Tuning a minibinder against a grass jacalin-type lectin

A lysine sits on a strand near the start of this target, offering a partner both backbone hydrogen bonds and a positive charge. The target is a jacalin-type lectin domain-containing protein from the grass family, Poaceae, and its designed partner is a 63-residue minibinder. Every structure here, and every gain, loss or lack of change, is computed rather than measured.

Target sequence: MQSSVVKLGTWGGNGGVNHDITVAPQRLESITIRWGKIIDSISFTYRDRDKQLHTAGPWGGTGGEKDEPDKIILGPSEYITEVAWSVGPFKHKEVESCITSLKFVTNQATYGPFGYGVDSTHYSLPVLNNGSVVGMFARAGDYLDAIGFYVRPF

Starting binder: DEDYRVFDMRSASSIKEARRIYKILMEATGQVSSQHLAVLSPSVRKRFLKVMKEEAKKRAASQ

This is the structural model for those sequences.
Amino acid sequence: MQSSVVKLGTWGGNGGVNHDITVAPQRLESITIRWGKIIDSISFTYRDRDKQLHTAGPWGGTGGEKDEPDKIILGPSEYITEVAWSVGPFKHKEVESCITSLKFVTNQATYGPFGYGVDSTHYSLPVLNNGSVVGMFARAGDYLDAIGFYVRPF
Amino acid sequence: DEDYRVFDMRSASSIKEARRIYKILMEATGQVSSQHLAVLSPSVRKRFLKVMKEEAKKRAASQ
């Protein structure tokens, strides 16, 4: 059924600008990530309470060590049960703090880690009782500076 | 009973709202940890700490 969600975050640096979604998310459907040593950008699709599809992002730059971004497509019975990330420096400390890695764990699979997480502090957010991460918000400019999450309890 | 909403932990402006958010987080994550609190302003953090103390007392008293 439908439920309220809570925004948590952001964690990371103070660079870039704020990015958010305007329609409340109920179900995350896909995530698209560009990355190299750090996370360059993130985009995602989600369904609202009326099951209408929305796209957020890309938030960040066009860099990354691969020509094509990585895409996670969540199956009908698949949902995120944990997110993990790290915060650390980039470009010999020209950037003091940004998102240096991301990992998404579902009830069916682990996606990532993306990014190298060098010289970084690592964090995780487990979600219990069939709840999930259903959306994100961020700070971003040329890369992903900070990340926050929309958590749905069940 | 309550209508579908988006709550932002950073903007809990009352003890009542903080309590509502706390209950959702406990259901979803099983805890409100130092990493959740670290991103909050001092006044919002204080509200959550008060709620957490009250809820801990309730659990202790229910036995």

That lysine is the target's Lys7. The binder lays a short strand alongside it, rests its first helix on target Val6, Leu8 and Pro153, and brings its second helix to target Trp11 and Leu125. Each trial makes one or more swaps in the best binder so far, called the reference.

What does p.Met9Ile do, where the binder's methionine pairs its backbone with target Lys7 and leans on Leu8? Predicted binding is reduced. Isoleucine keeps both contacts, and binder Arg10 even adds a hydrogen bond to the backbone of target Gly9, so the contacts do not explain the loss. The starting design remains the reference.

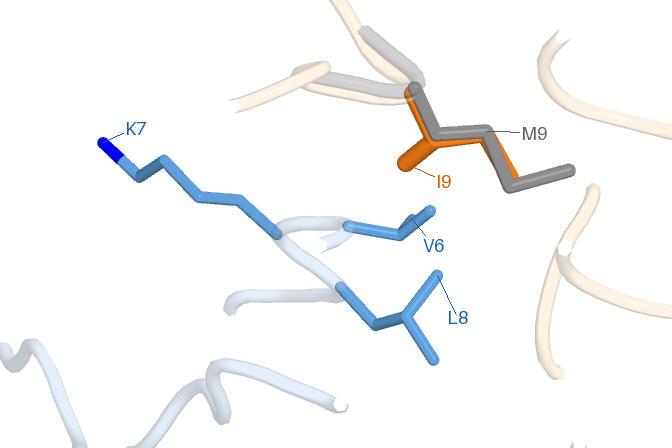
The p.Met9Ile swap beside target Val6, Lys7 and Leu8, with the old side chain gray, the new one orange and target residues blue. Each close-up shows one of several predicted models, with close polar atoms joined by dashes; the text goes by what most predictions agree on, which may be fewer bonds.

How do p.Phe7Tyr and p.Val39Thr fare together? The phenylalanine touches target Ser4 and pairs with the backbones of Val5 and Lys7, while the binder's valine rests on target Gly9 and Trp11. Predicted affinity rises, and this becomes the reference. The old contacts persist, Tyr7 also reaches target Val6, and binder Arg10 bonds to the backbone of target Gly9. Fuller packing along the strand may help, though neither swap can be credited alone.

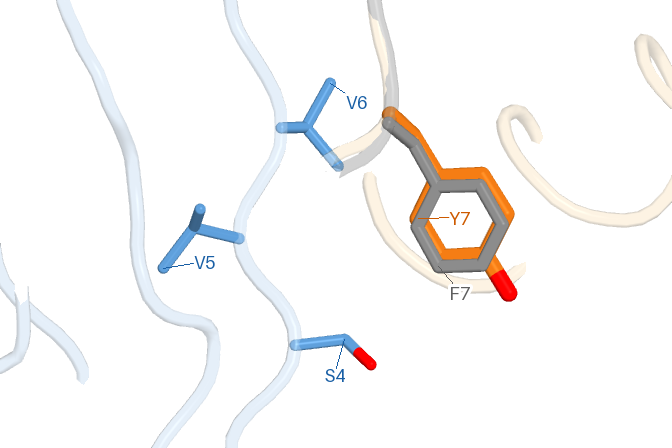
The p.Phe7Tyr swap with target Ser4, Val5 and Val6.

What about p.Ile24Pro, p.Glu27Arg and p.Gln35Ile? On the target, the isoleucine meets Val6 and Pro153, the glutamate meets Asn129 and Phe154, and the glutamine touches Tyr123 while hydrogen bonding with Trp11 and Ser124. Predicted binding is greatly reduced, and the set is dropped. The binder can no longer be placed reliably. Proline may disrupt the first helix, and isoleucine lacks glutamine's polar tip.

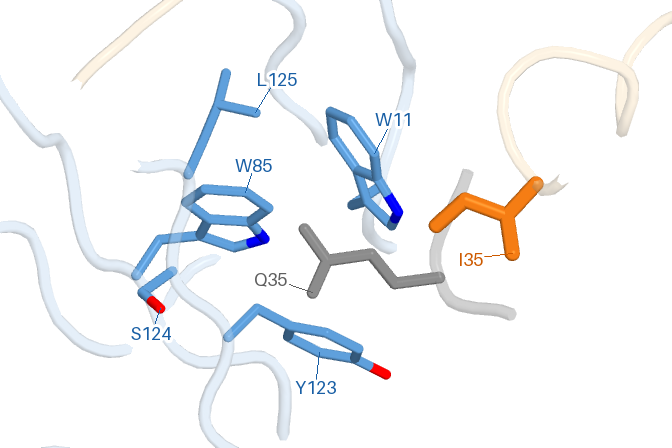
The p.Gln35Ile swap, overlaid on the earlier design's pose, near target Trp11, Tyr123 and Ser124.

Does p.Tyr7His matter, given that the tyrosine lies against target Ser4 and Val6? It is predicted to be deleterious, so tyrosine stays. Histidine preserves the backbone pairing but loses both packing contacts, and binder Val6 parts from target Val5. The smaller, more polar ring probably covers this strand less well.

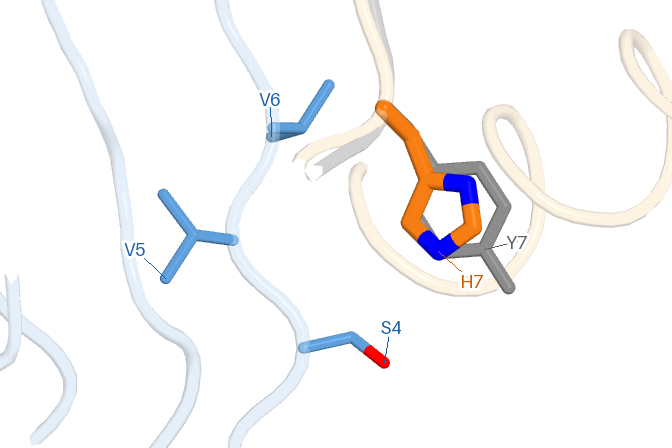
The p.Tyr7His swap with target Ser4, Val5 and Val6.

What follows from p.Asp3Tyr, at a loop residue that only grazes target Ser3 and Ser4? Predicted binding is essentially unchanged, and the reference stands. The tyrosine finds no lasting partner, which suggests that its ring adds little buried surface.

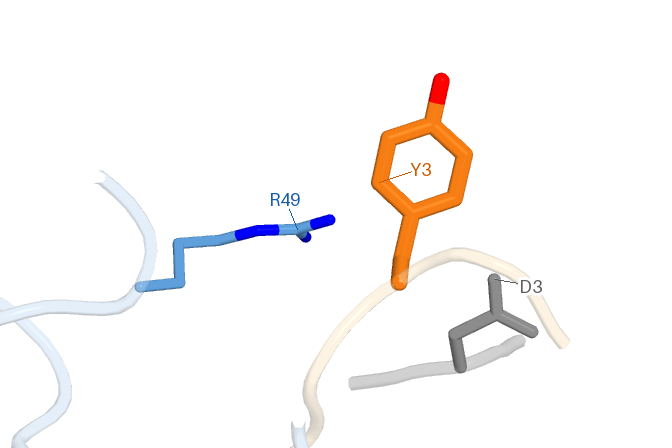
The p.Asp3Tyr swap, shown with target Arg49.

How does the binder respond to p.Asp8Leu and p.Leu25Phe? The aspartate forms a salt bridge with target Lys7, and the original leucine sits on target Val6 and Leu8. Predicted affinity falls steeply, and neither swap is kept. With no dependable model of the complex, the cause is uncertain, but the lost charge pair or the bulkier ring could each contribute.

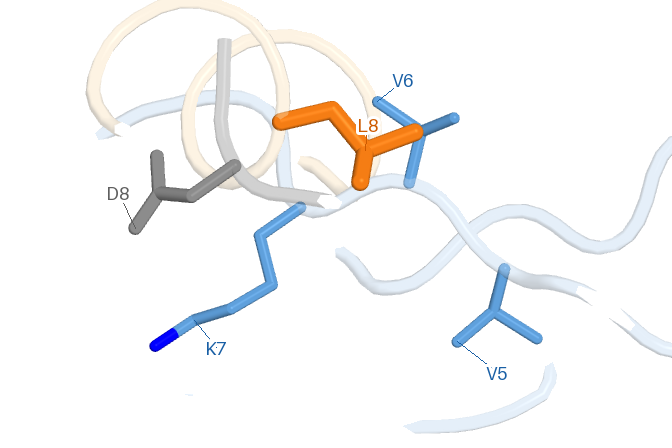
The p.Asp8Leu swap, overlaid on the earlier design's pose, beside target Val5, Val6 and Lys7.

What does p.Glu27Arg do alone, where the glutamate makes a backbone hydrogen bond to target Asn129 and touches Phe154? Predicted binding is improved, and arginine enters the reference. It makes the same contacts, so they leave the gain unexplained. The result does suggest that the earlier loss involving this swap came from its companions.

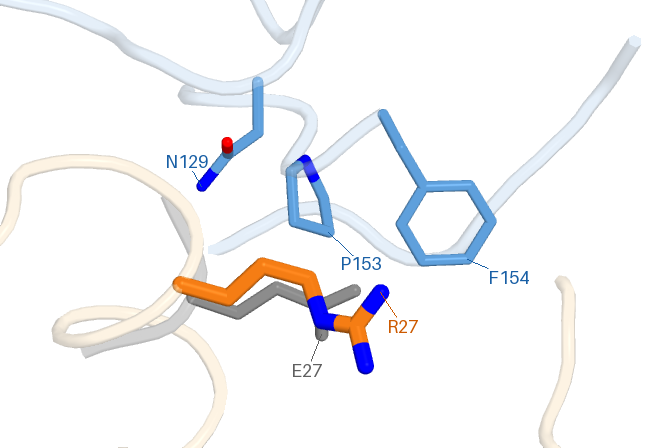
The p.Glu27Arg swap near target Asn129, Pro153 and Phe154.

Does the length of an acidic side chain matter in p.Glu2Asp and p.Asp8Glu? Binder Glu2 has a backbone hydrogen bond to target Ser4, and binder Asp8 pairs with target Lys7. The combination is predicted to be strongly deleterious and is set aside. Both interactions survive, but despite some new packing elsewhere, binder Tyr4, Arg10 and Gln35 lose contacts with target Gln2, Phe137 and Ser124, respectively. Perhaps accommodating the longer acid shifts the binder.

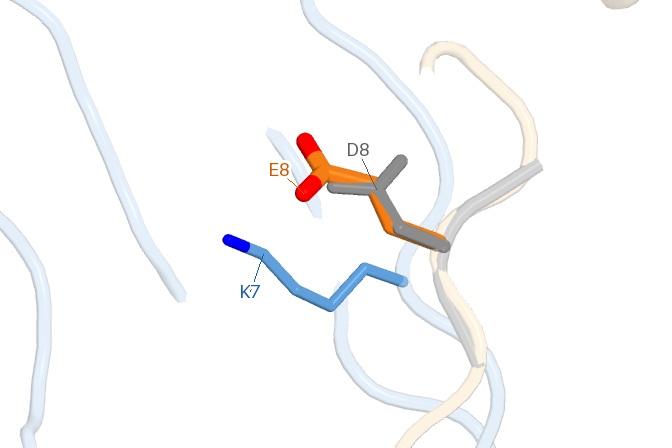
The p.Asp8Glu swap beside target Lys7.

What happens with p.Asp3Asn and p.Tyr4Gln? In this reference the aspartate hydrogen bonds with target Ser4, while the tyrosine bonds to target Gln2 and lies against Arg49. Predicted affinity falls, leaving the reference in place. Asn3 bonds to target Ser3 instead, Gln4 retains only target Arg49, and binder Arg5 loses its bond to target Ser4. The hold on the target's first residues seems to loosen.

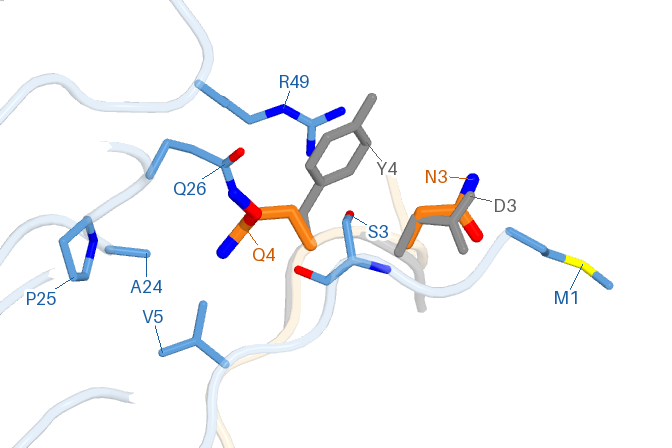
The p.Tyr4Gln and p.Asp3Asn swaps with target residues including Ser3, Gln26 and Arg49.

Where do p.Val6Asn and p.Thr39Glu lead? The valine nestles among target Val5, Lys7, Ala24 and Tyr150, and the threonine lies on target Gly9 and Trp11. Predicted binding is sharply reduced, and the pair is discarded. No trustworthy arrangement emerges. Both swaps bring strongly polar groups to largely nonpolar surfaces, where shedding water is probably costly.

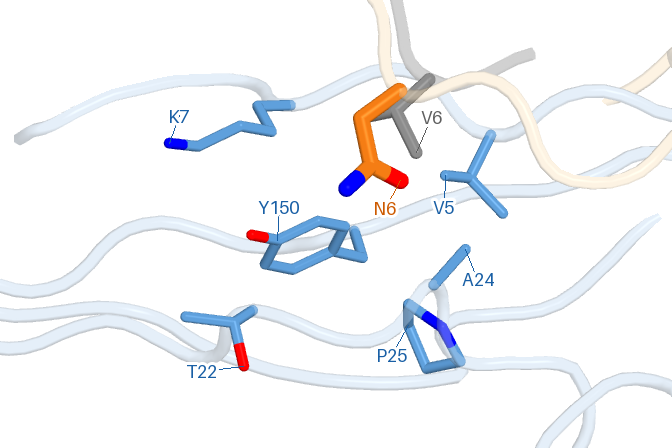
The p.Val6Asn swap among target Val5, Lys7, Ala24 and Tyr150.

What if p.Arg10Ser and p.Arg27Asn replace two arginines? The first touches target Phe137, close to the like charge of Lys7, and the second meets target Asn129 and Phe154. Predicted affinity falls a long way, so both arginines stay. Ser10 has no stable contact, and Asn27 keeps the backbone bond but leaves target Phe154. Lost reach or lost positive charge may be responsible, at either position.

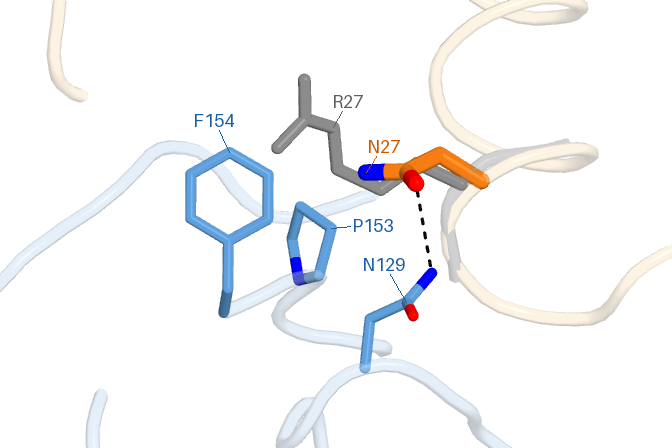
The p.Arg27Asn swap near target Asn129, Pro153 and Phe154.

How do p.Arg5Leu, p.Leu25Phe and p.Gly30Ala combine? The arginine makes backbone bonds with target Ser4 and Val5, the leucine touches target Leu8, and the glycine skims target Leu128. Predicted binding is reduced, and the reference holds. Leu5 gives up the Ser4 bond but reaches target Ala24 and Arg49, Phe25 adds target Val6 and Leu125, and Ala30 meets target Asn129. Binder Tyr4, Tyr7 and Arg27 each lose a packing partner, which may outweigh the additions.

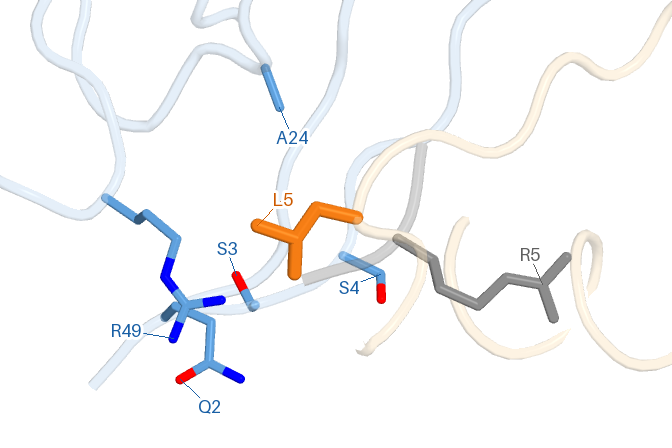
The p.Arg5Leu swap with target Ser4, Ala24 and Arg49.

What comes of p.Asp8Ser, p.Met9Asp and p.Gln35Ser? The old residues supply the salt bridge to target Lys7, packing against Leu8, and hydrogen bonds with Trp11 and Ser124. Together the swaps are predicted to be highly deleterious, and none is retained. Ser8 scarcely reaches the lysine, and Ser35 keeps only target Tyr123. Asp9 holds its contacts but sets a charge against target Leu8, likely compounding the lost polar bonds.

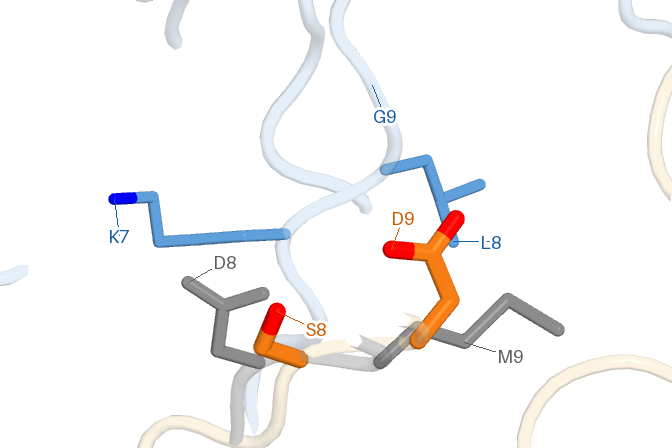
The p.Met9Asp and p.Asp8Ser swaps beside target Lys7, Leu8 and Gly9.

What is the effect of rearranging charges with p.Asp3Arg, p.Arg5Glu and p.Arg10Tyr? The first two positions make backbone bonds along target Ser4 and Val5, and the third touches target Phe137. There is a large fall in predicted affinity, and the reference stays. The backbone bonds remain, but Tyr10 makes no lasting contact, and binder Tyr7 slips off target Val6. These losses or the altered charges could matter, and the trial cannot separate them.

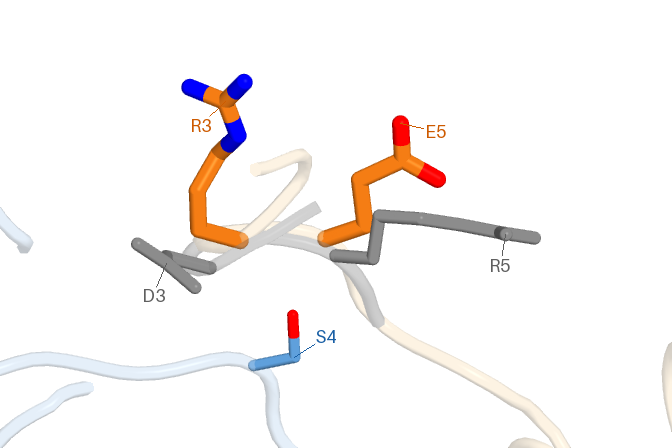
The p.Asp3Arg and p.Arg5Glu swaps around target Ser4.

What do p.Met9Ile, p.Thr29Met and p.His36Ile do as a group? The original methionine and the histidine both touch target Leu8, while the threonine only brushes target Leu125, Pro126 and Leu128. The group is predicted to be beneficial and becomes the reference. Met29 settles against target Leu8, Leu125, Val127 and Val151, Ile36 spans target Leu8, Trp11 and Leu125, and Ile9 keeps its predecessor's contacts. Covering this hydrophobic patch plausibly outweighs losses elsewhere, including the salt bridge from binder Asp8. Since p.Met9Ile alone reduced predicted binding, the other two swaps are the likelier contributors.

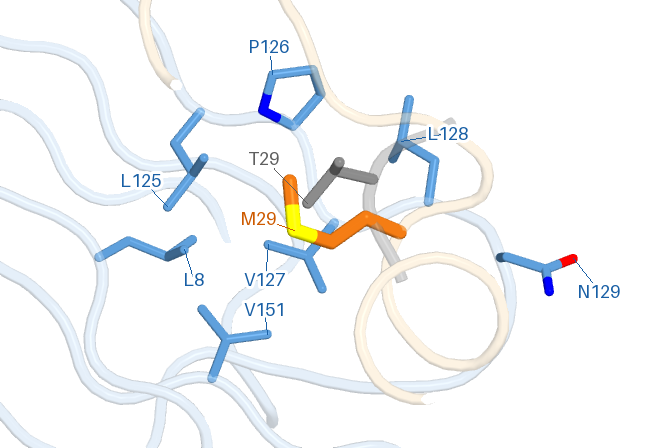
The p.Thr29Met swap among target Leu8, Leu125, Val127 and Val151.

How about p.Asp3Glu, p.Met29Lys and p.Gln35Arg? The aspartate bonds to target Ser4, the methionine covers the hydrophobic patch, and the glutamine meets target Trp11, Tyr123 and Ser124. Predicted binding is much reduced, so nothing carries forward. Arg35 preserves the glutamine's contacts, but Glu3 disengages, and Lys29 leaves target Leu8 and Val151 while bonding to the backbone of Pro126. Its charged tip probably suits the patch poorly.

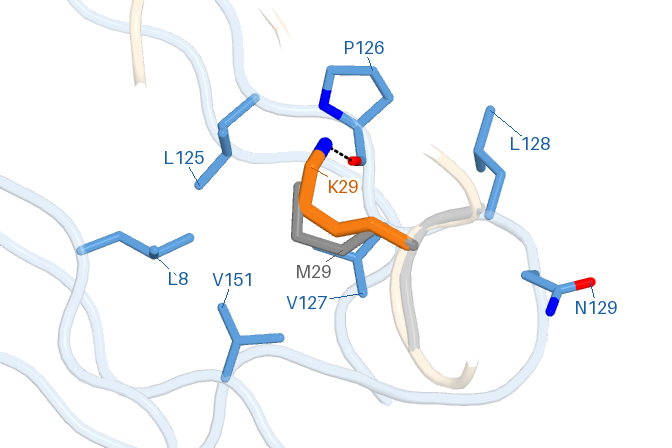
The p.Met29Lys swap with target Leu8, Leu125, Pro126 and Val151.

What changes with p.Val6Ile, p.Asp8Gln and p.Ile36Tyr? On the target, the valine contacts Val5, Lys7, Ala24 and Tyr150, the aspartate contacts Lys7, and the isoleucine contacts Leu8, Trp11 and Leu125. Predicted affinity falls heavily, and the reference is retained. Ile6 and Gln8 keep the same neighbors, but Tyr36 loses target Leu125, and binder Met26 loses a backbone bond to target Asn129. All three side chains grow, so crowding is one possible cause.

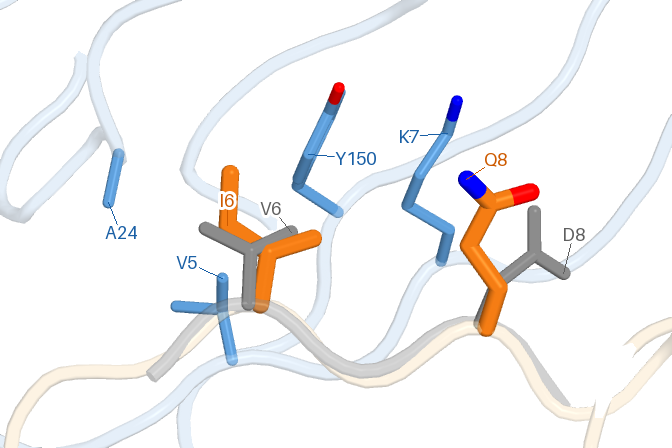
The p.Val6Ile and p.Asp8Gln swaps with target Val5, Lys7, Ala24 and Tyr150.

How much do p.Arg10Ser, p.Lys23Leu and p.Gln31Ser matter? The arginine now touches target Gly9 and Phe137 and bonds to Thr10, the lysine has no regular partner, and the glutamine grazes target Pro126. The set is predicted to be roughly neutral and is not adopted. None of the new residues holds on to the target. The arginine's contacts may be offset by repulsion from target Lys7, and the earlier loss with p.Arg10Ser may owe more to p.Arg27Asn.

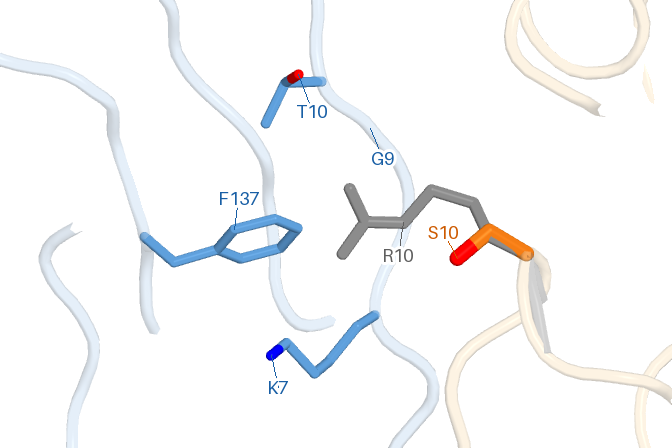
The p.Arg10Ser swap near target Lys7, Gly9, Thr10 and Phe137.

What results from p.Ile9Lys and p.Met29Leu, where the isoleucine pairs with the backbone of target Lys7 and touches Leu8, and the methionine spans the hydrophobic patch? Predicted binding is greatly reduced, and both swaps are dropped. Lys9 still touches target Leu8 but loses the pairing, while Leu29 reaches only target Leu125 and Val127. A frayed strand end and leucine's shorter reach are both plausible causes.

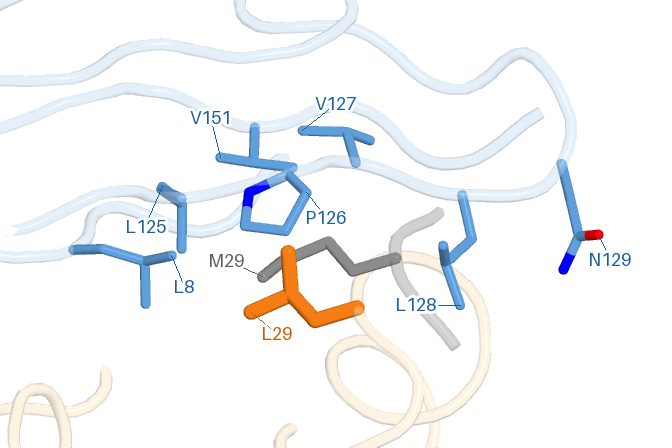
The p.Met29Leu swap among target Leu8, Leu125, Val127 and Val151.

The best design overall carries p.Phe7Tyr, p.Met9Ile, p.Glu27Arg, p.Thr29Met, p.His36Ile and p.Val39Thr. Its predicted binding is greatly improved over the start, and its interface is modelled with confidence.

Final binder: DEDYRVYDIRSASSIKEARRIYKILMRAMGQVSSQILATLSPSVRKRFLKVMKEEAKKRAASQ

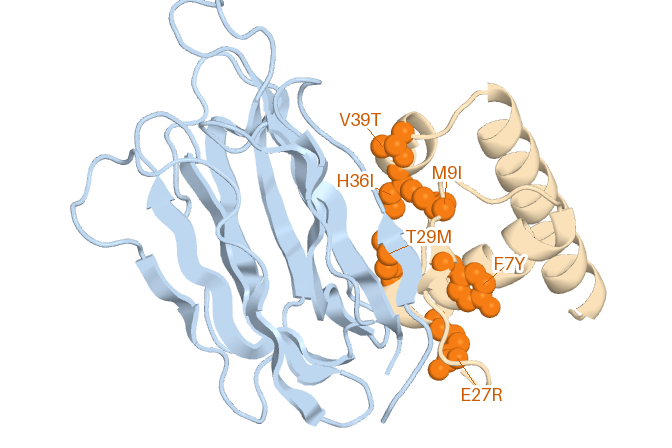
The final complex, with the target pale blue, the binder pale orange and the side chains that differ from the start as orange spheres.

For this target, the predictions favor a binder strand whose backbone pairs with target Val5 and Lys7. Along that stretch of the binder they prefer tyrosine at 4, a compact valine at 6, tyrosine over histidine at 7, aspartate at 8 and a nonpolar residue at 9. Every replacement of binder Asp8 accompanies a large predicted loss, although the final model lacks its salt bridge.

In the helices, the predictions favor a long, flexible methionine at 29 and isoleucine at 36 to cover the patch around target Leu8 and Leu125. They also favor arginine at 27, glutamine at 35 to reach the backbone of target Ser124, and a small threonine at 39 beside target Trp11. Most of these preferences come from combined swaps, with the cleanest evidence at binder positions 7 and 27. The changes to avoid appear to be proline within the first helix, charged or strongly polar groups at binder positions 6, 9 and 29, and extra bulk where the modelled fit is already close.